Student: The target is an Impact N-terminal domain-containing protein from Bacillota: MNYKTIKNDGIFEEEIKKSRFICQLKRVDTEEEGRQFIAQIKKEHYKATHSCSAMIIGEHAEIKRSSDDGEPSGTAGVPMLTVLEKQGLTNVVAVVTRYFGGIKLGAGGLIRAYSGSVANALKENWSS

The starting nanobody, numbered sequentially, is: QVQLVESGGGLVQAGGSLRLSCAASGFTVSSNGMRWYRQAPGKEREWVAAILATGGRTYYADSVKGRFTISRDNAKNTVYLQMNSLKPEDTAVYYCNVEKTNDYGTSTSYWGQGTQVTVSA

This is the structural model for those sequences.
């Protein structure tokens, strides 16, 4: 059984143009566990503007899900999923919660913020 | 210039307590997510605890939940790690960390020098 996942659950917070982005990573074995984690975060951060998500499940990465959660289409969930895919990960869910700070980032800025949040959270998970 | 200086480490018997401090300069701890990591000899550095700028929410690695508490004092620009019920497995160098992201999305990670915690049986 050879698949790659994260070593530890993780959390990363950053500010970009007054918006706060909080990335939470969790190792999960099933899609249902991934959905439960997303729901838990949405409840915890119910006042946040968006809680966007991506997950990959299965030994052969057969289940892939993403959500923009009210961000413009294609600016959050897919960028996040792409980071997980490029790292060859499965059995992982990433949720990026955004608290809007009053300054719009534009589509390119959002893509970079969401993908960067996941990449940075993964980097801290593999820090040596 | 961003600087982080850890202190409060030392030798303690199992079951004891220590409080680590991380004095920050060059940025405001209340405006940034702050984290503690630890590294035991021959091991990879591992995340221990985080306190978010957003809501002051706190998060912990499973190995320390219920025993460790991260907090901050904004007036002193300092982050703390209260470590209770210490175990020999907690022996490590403890590092304070902040990652700052500029308006263009570039992240820079800042670390302190570390403070040694040694827990004897």
């Amino acid at each position: 059984m050879n698949y790659k996942t994260i070593k530890n659950d993780g959390i990363f917070e950053e500010e970009i143009k007054k918006s706060r982005f909080i990335c939470q990573l969790k190792r999960v074995d099933t899609e249902e566990e991934g959905r439960q984690f997303i729901a838990q975060i949405k409840k915890e951060h119910y006042k946040a503007t968006h809680s966007c998500s991506a997950m990959i499940i299965g030994e052969h990465a057969e289940i892939k899900r993403s959500s923009d959660d009210g961000e413009p289409s294609g600016t959050a969930g897919v960028p996040m999923l792409t980071v997980l895919e490029k790292q060859g990960l499965t059995n992982v869910v990433a949720v990026v919660t955004r608290y809007f700070g009053g300054i719009k980032l534009g589509a390119g800025g959002l893509i970079r913020a969401y993908s960067g949040s996941v990449a940075n959270a993964l980097k801290e998970n593999w820090s040596s | 210039q961003v600087q982080l200086v850890e202190s409060g480490g030392g030798l303690v018997q199992a079951g004891g307590s220590l409080r680590l401090s991380c004095a920050a300069s060059g940025f405001t701890v209340s405006s940034n997510g702050m984290r503690w990591y630890r590294q035991a000899p021959g091991k990879e550095r591992e995340w221990v605890a985080a306190i978010l700028a957003t809501g002051g929410r706190t998060y912990y690695a499973d190995s320390v939940k219920g025993r460790f508490t991260i907090s901050r004092d904004n007036a002193k620009n300092t982050v703390y790690l209260q470590m209770n019920s210490l175990k020999p497995e907690d022996t490590a160098v403890y590092y304070c960390n902040v990652e700052k992201t500029n308006d263009y999305g570039t992240s820079t990670s800042y670390w302190g020098q570390g403070t040694q915690v040694t827990v004897s049986a």

Where do they meet?

Tutor: CDR2 lies against the target's strand residues Ile11, Glu13 and Ile22, and reaches its Glu44 and His45. CDR3 meets target Phe12 and Glu14, along with Asn120, Lys123 and Glu124 around a helix end. All structures and binding changes here are computed, not measured.

Student: Which way does R57G, in CDR2, shift affinity?

Tutor: Downward, the prediction says. Binder Arg57 rests against target Glu44 and His45 and hydrogen-bonds to the Glu44 backbone. Glycine has no side chain to offer them, and no reliable pose emerges.

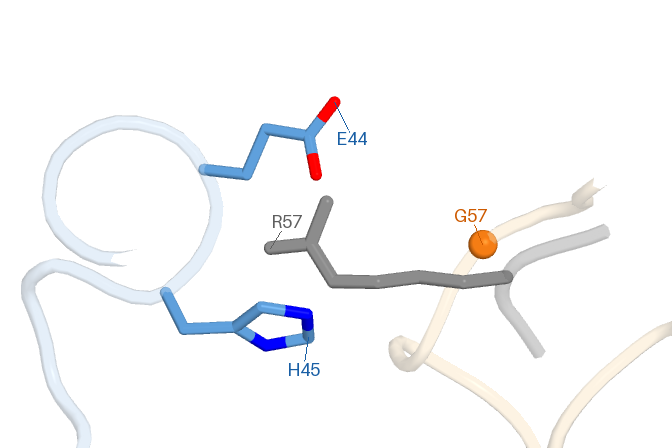
R57G near target Glu44 and His45, with the old side chain gray, the new one orange and target residues blue. Each close-up shows one of several predicted models, with close polar atoms joined by dashes; the discussion ignores those that don't recur across predictions.

Student: Would I regret ordering L52F/Y59A?

Tutor: Probably; predicted binding gets worse. In CDR2, Leu52 nestles against target Ile11, Glu13 and Ile22, while Tyr59 hydrogen-bonds to target Glu44 and His45. Phenylalanine may crowd the first spot and alanine cannot make those bonds, but the pose is too uncertain to blame either.

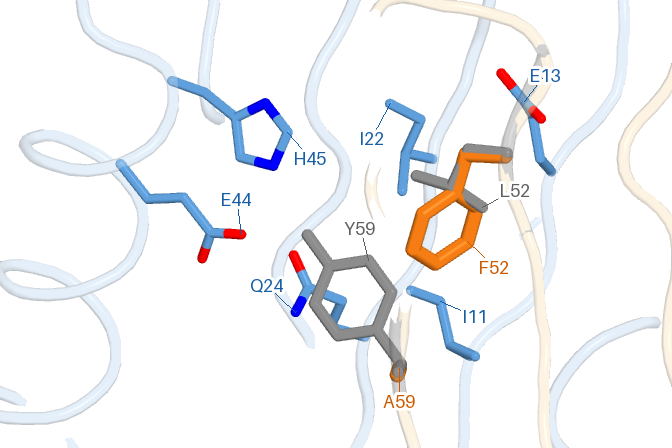
L52F/Y59A laid onto the earlier pose, near target Ile11, Glu13, Ile22, Glu44 and His45.

Student: Does E99Q/T106Q, in CDR3, improve or spoil binding?

Tutor: It improves predicted binding and becomes the baseline. Binder Glu99 pairs with target Lys123 but sits near the negative Glu124. Neutral glutamine gives up both attraction and repulsion while staying against target Phe12. Binder position 106 makes no lasting contact either way, though its contribution cannot be separated.

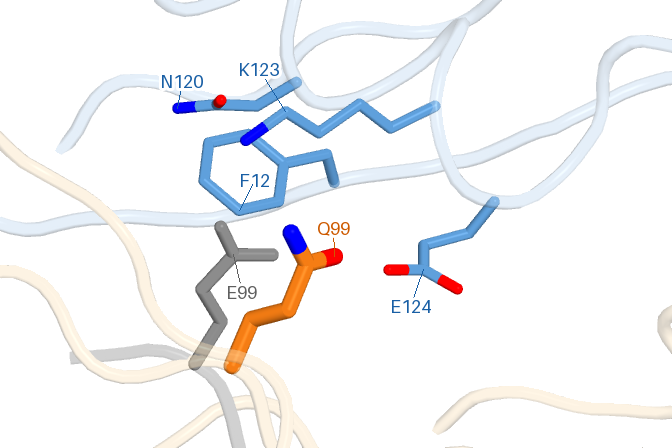
E99Q near target Phe12, Asn120, Lys123 and Glu124.

Student: Which direction for Q99R?

Tutor: Affinity likely drops. Arginine keeps glutamine's contact with target Phe12 and gains a salt bridge to Glu124, but brings positive charge near Lys123. With opposite charges side by side on the target, either charge on the binder may meet some repulsion.

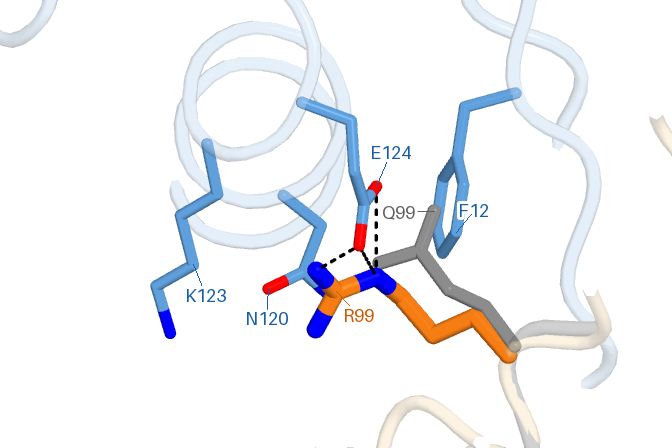
Q99R near target Phe12, Asn120, Lys123 and Glu124.

Student: Is S107I/S109G, in CDR3, an order I'd regret?

Tutor: Probably, as modelled binding weakens. Binder Ser107 only grazes target Phe12, Asn120 and Lys123, while Ser109 hydrogen-bonds to Glu124. Both hydroxyls go, but without a trustworthy pose the cause stays open.

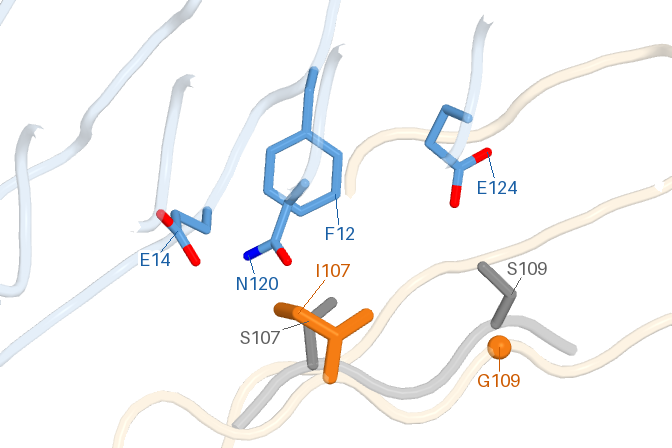
S107I/S109G near target Phe12, Glu14, Asn120 and Glu124.

Student: Does L52M/R57G help or hurt?

Tutor: It hurts predicted binding badly, leaving no dependable pose. Binder Arg57's contact with target His45 is removed, and glycine there already fares poorly alone. Flexible methionine may also fit target Ile11 and Ile22 less snugly than leucine.

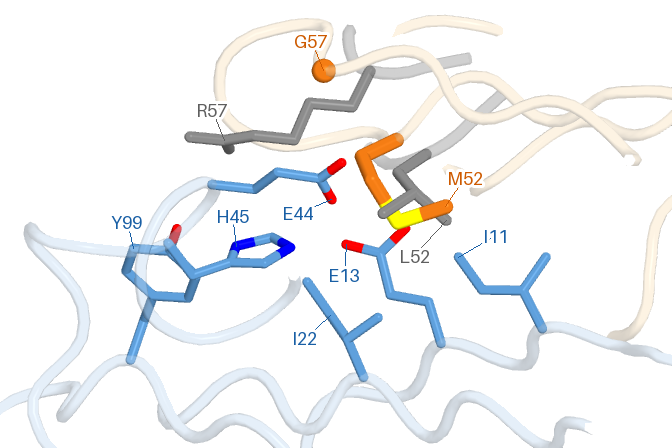
L52M/R57G near target Ile11, Glu13, Ile22, Glu44 and His45.

Student: Where does L52R/T101K send affinity?

Tutor: Far downward, by prediction. Arginine puts a charge where binder Leu52 meets two target isoleucines, and lysine removes the CDR3 hydroxyl that bonds to target Glu14. Either could be costly despite the nearby glutamates; no convincing pose forms to tell us.

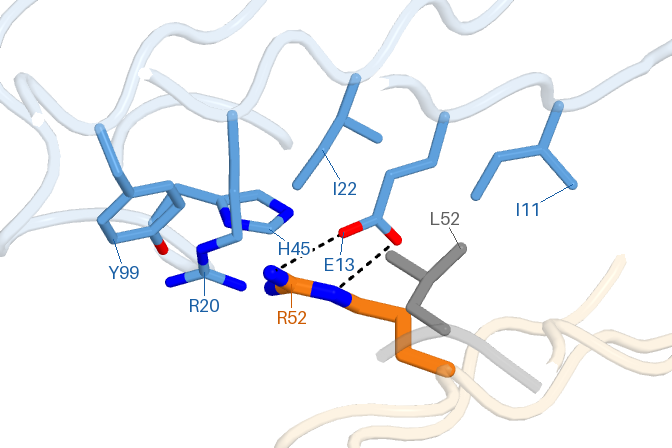
L52R near target Ile11, Glu13, Arg20 and Ile22.

Student: Would I regret G33A, in CDR1?

Tutor: No, predicted binding improves, and it is carried forward. Glycine skims target Glu13 and Arg20, and alanine only Glu13, which explains little. Elsewhere, framework Trp47 gains a backbone hydrogen bond to target Asn8, and framework Glu44 settles against target Lys7. Perhaps the methyl group steadies the binder.

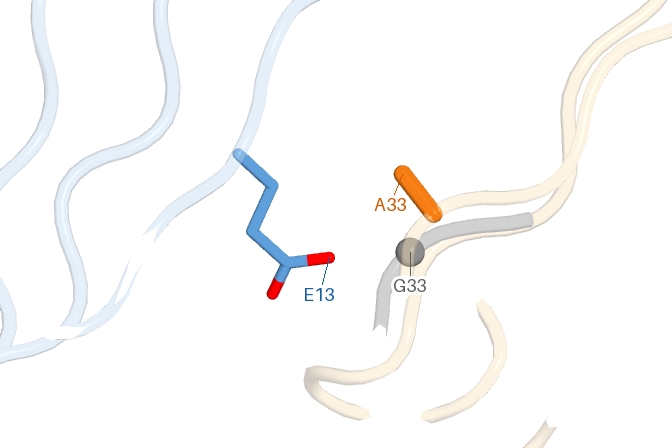
G33A near target Glu13.

Student: On this baseline, does Q99R improve or spoil things?

Tutor: It spoils predicted binding considerably. Binder Gln99 now hydrogen-bonds to the backbone of target Asn120. Arginine trades that for the Glu124 salt bridge and an unfavorable approach to Lys123. Binder Trp47 also loses hold of target Asn8.

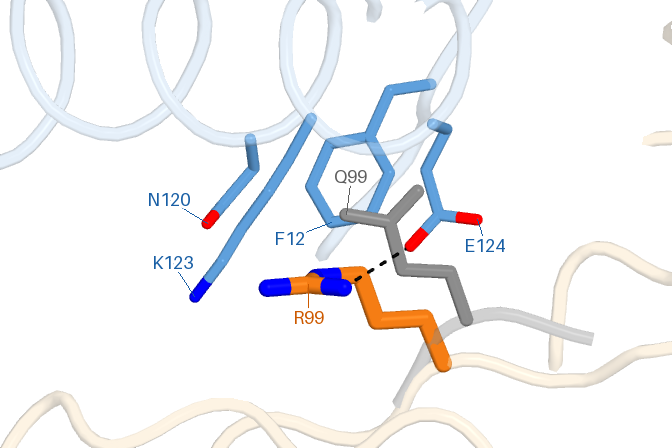
Q99R near target Phe12, Asn120, Lys123 and Glu124.

Student: Which way with Q99R/G105D?

Tutor: Expected affinity falls steeply. Arginine bonds to target Asn120 and Glu124 but still neighbors Lys123. In CDR3, Gly105 brushes target Asn120, whereas aspartate just brushes Ile16, and binder Ser107 loses contacts with Asn120 and Lys123. Aspartate offers no apparent rescue.

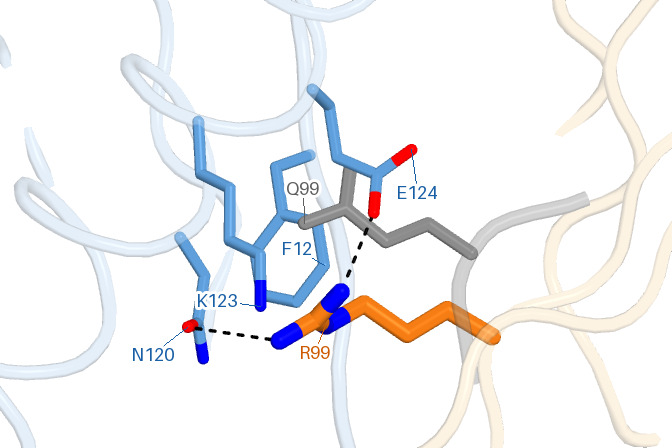
Q99R near target Phe12, Asn120, Lys123 and Glu124.

Student: Would Q99I be a regrettable order?

Tutor: Probably; computed binding declines. Isoleucine touches target Phe12 and Glu124 but cannot make glutamine's hydrogen bond to the Asn120 backbone. Being uncharged seems insufficient here.

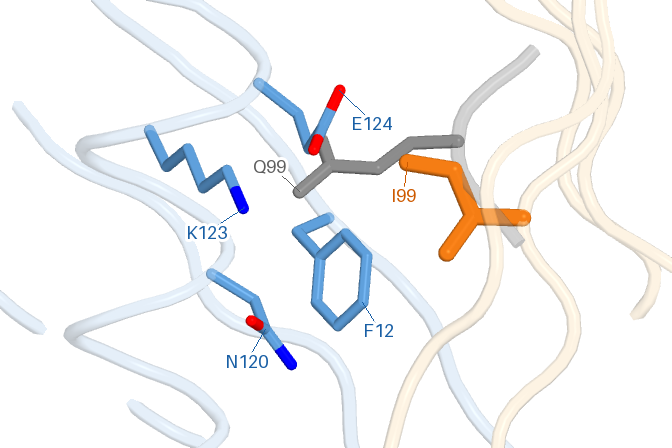
Q99I near target Phe12, Asn120, Lys123 and Glu124.

Student: Does S31T, in CDR1, help or harm?

Tutor: Seemingly neither; predicted binding is about the same, so serine stays. Both residues make only glancing contact with target Arg20, presumably leaving the extra methyl little to do.

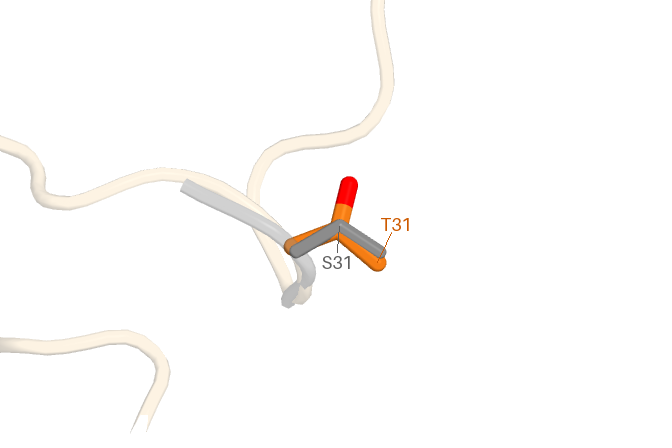
S31T, with no target residue close enough to be drawn.

Student: What direction do you expect for A53R, in CDR2?

Tutor: Downward; affinity likely drops. Arginine keeps alanine's backbone hydrogen bond to target Glu13 and adds a salt bridge to Glu15, but presses against the positive Arg20. Binder Thr101 also loses its bond to target Glu14. The new bridge apparently cannot cover those costs.

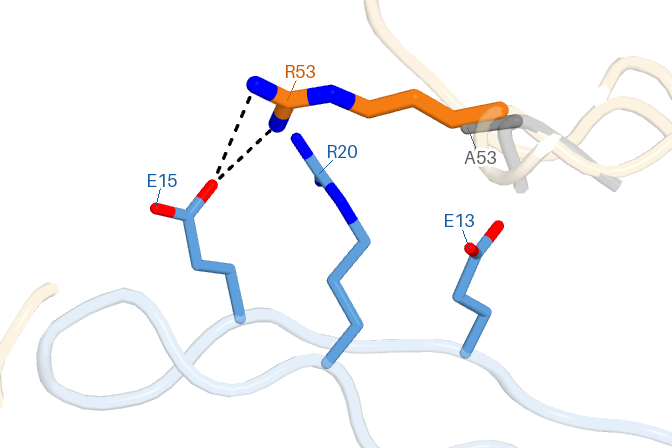
A53R near target Glu13, Glu15 and Arg20.

Student: Would I regret R57L/T101S?

Tutor: No, modelled binding improves, giving a new baseline. Leucine stays against target Glu44, though arginine's hydrogen bond and His45 contact go. Serine keeps threonine's bond to target Glu14 and sits against it, while binder Ser107 gains contact with Phe12. Neither mutation can take sole credit, but position 57 evidently needn't be charged.

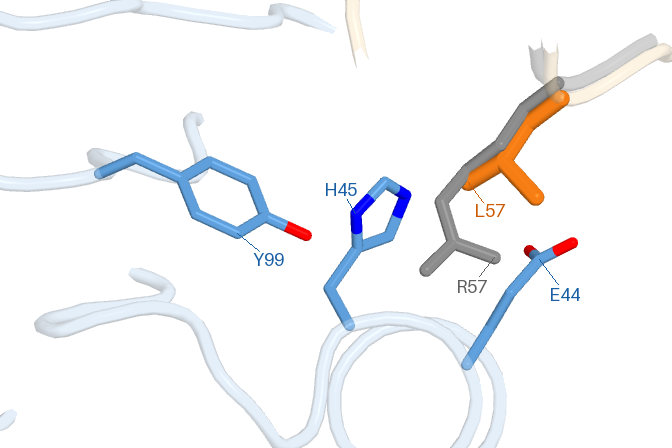
R57L near target Glu44, His45 and Tyr99.

Student: Does A53N/S109Y improve or spoil binding?

Tutor: It spoils it markedly in the prediction. Asparagine keeps the backbone bond to target Glu13 but, like arginine there, leans on Arg20. Tyrosine swaps serine's bond to target Glu124 for one to the Lys123 backbone, and binder Ser107 leaves Phe12. Either larger side chain may disturb the fit.

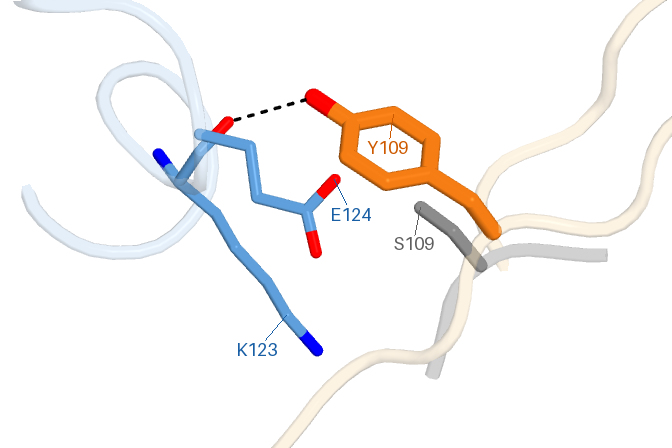
S109Y near target Lys123 and Glu124.

Student: Which way does L57W move affinity?

Tutor: Upward, as predicted, so tryptophan is kept. Leucine reaches only target Glu44, while the broad ring lies against both Glu44 and His45. Together with glycine's poor showing, this suggests that covering the patch is what matters.

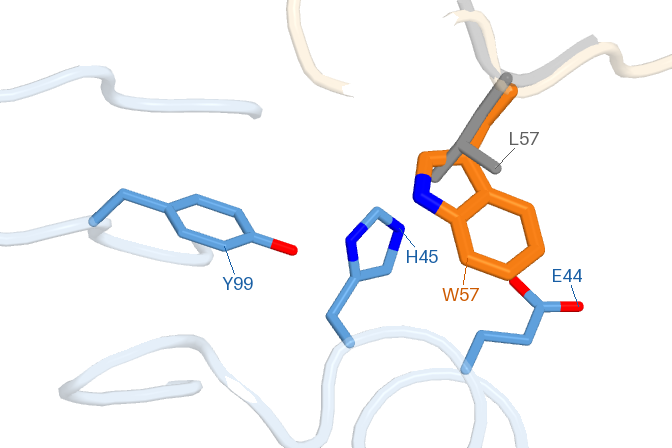
L57W near target Glu44, His45 and Tyr99.

Student: Which design is best overall?

Tutor: This one, carrying G33A/R57W/E99Q/T101S/T106Q, has a confidently modelled interface and far better predicted binding than the start: QVQLVESGGGLVQAGGSLRLSCAASGFTVSSNAMRWYRQAPGKEREWVAAILATGGWTYYADSVKGRFTISRDNAKNTVYLQMNSLKPEDTAVYYCNVQKSNDYGQSTSYWGQGTQVTVSA

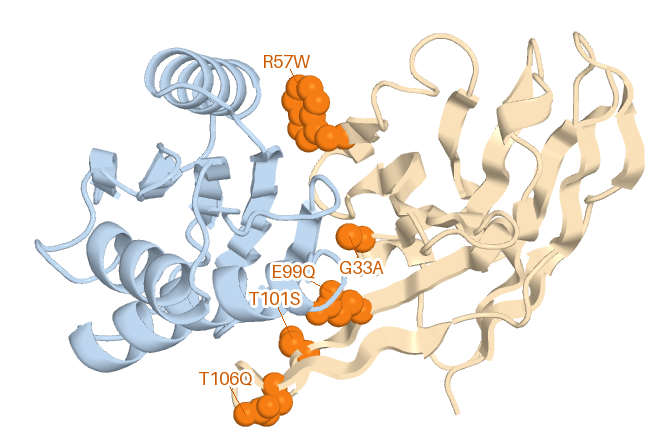
The final complex, with the target pale blue, the binder pale orange and side chains that differ from the start as orange spheres.

Student: So what does this target want from a binder?

Tutor: In CDR2, the predictions favor a large aromatic at 57 over target Glu44 and His45, with Tyr59 hydrogen-bonding alongside. They favor keeping Leu52 against target Ile11 and Ile22, though its replacements all come paired with other mutations. Binder Ala53 and Thr54 hold target Glu13 through their backbones, and a small residue seems best at 53. In CDR1, alanine is preferred to glycine at 33.

In CDR3, they favor neutral, polar glutamine at 99, touching target Phe12 and bonding to the Asn120 backbone. Small hydroxyl side chains suit 101, facing target Glu14, and 107 and 109, along Asn120, Lys123 and Glu124, though that evidence also comes from paired mutations.

They disfavor glycine at 57, arginine or isoleucine at 99, and salt bridges that bring a positive side chain up against target Arg20 or Lys123.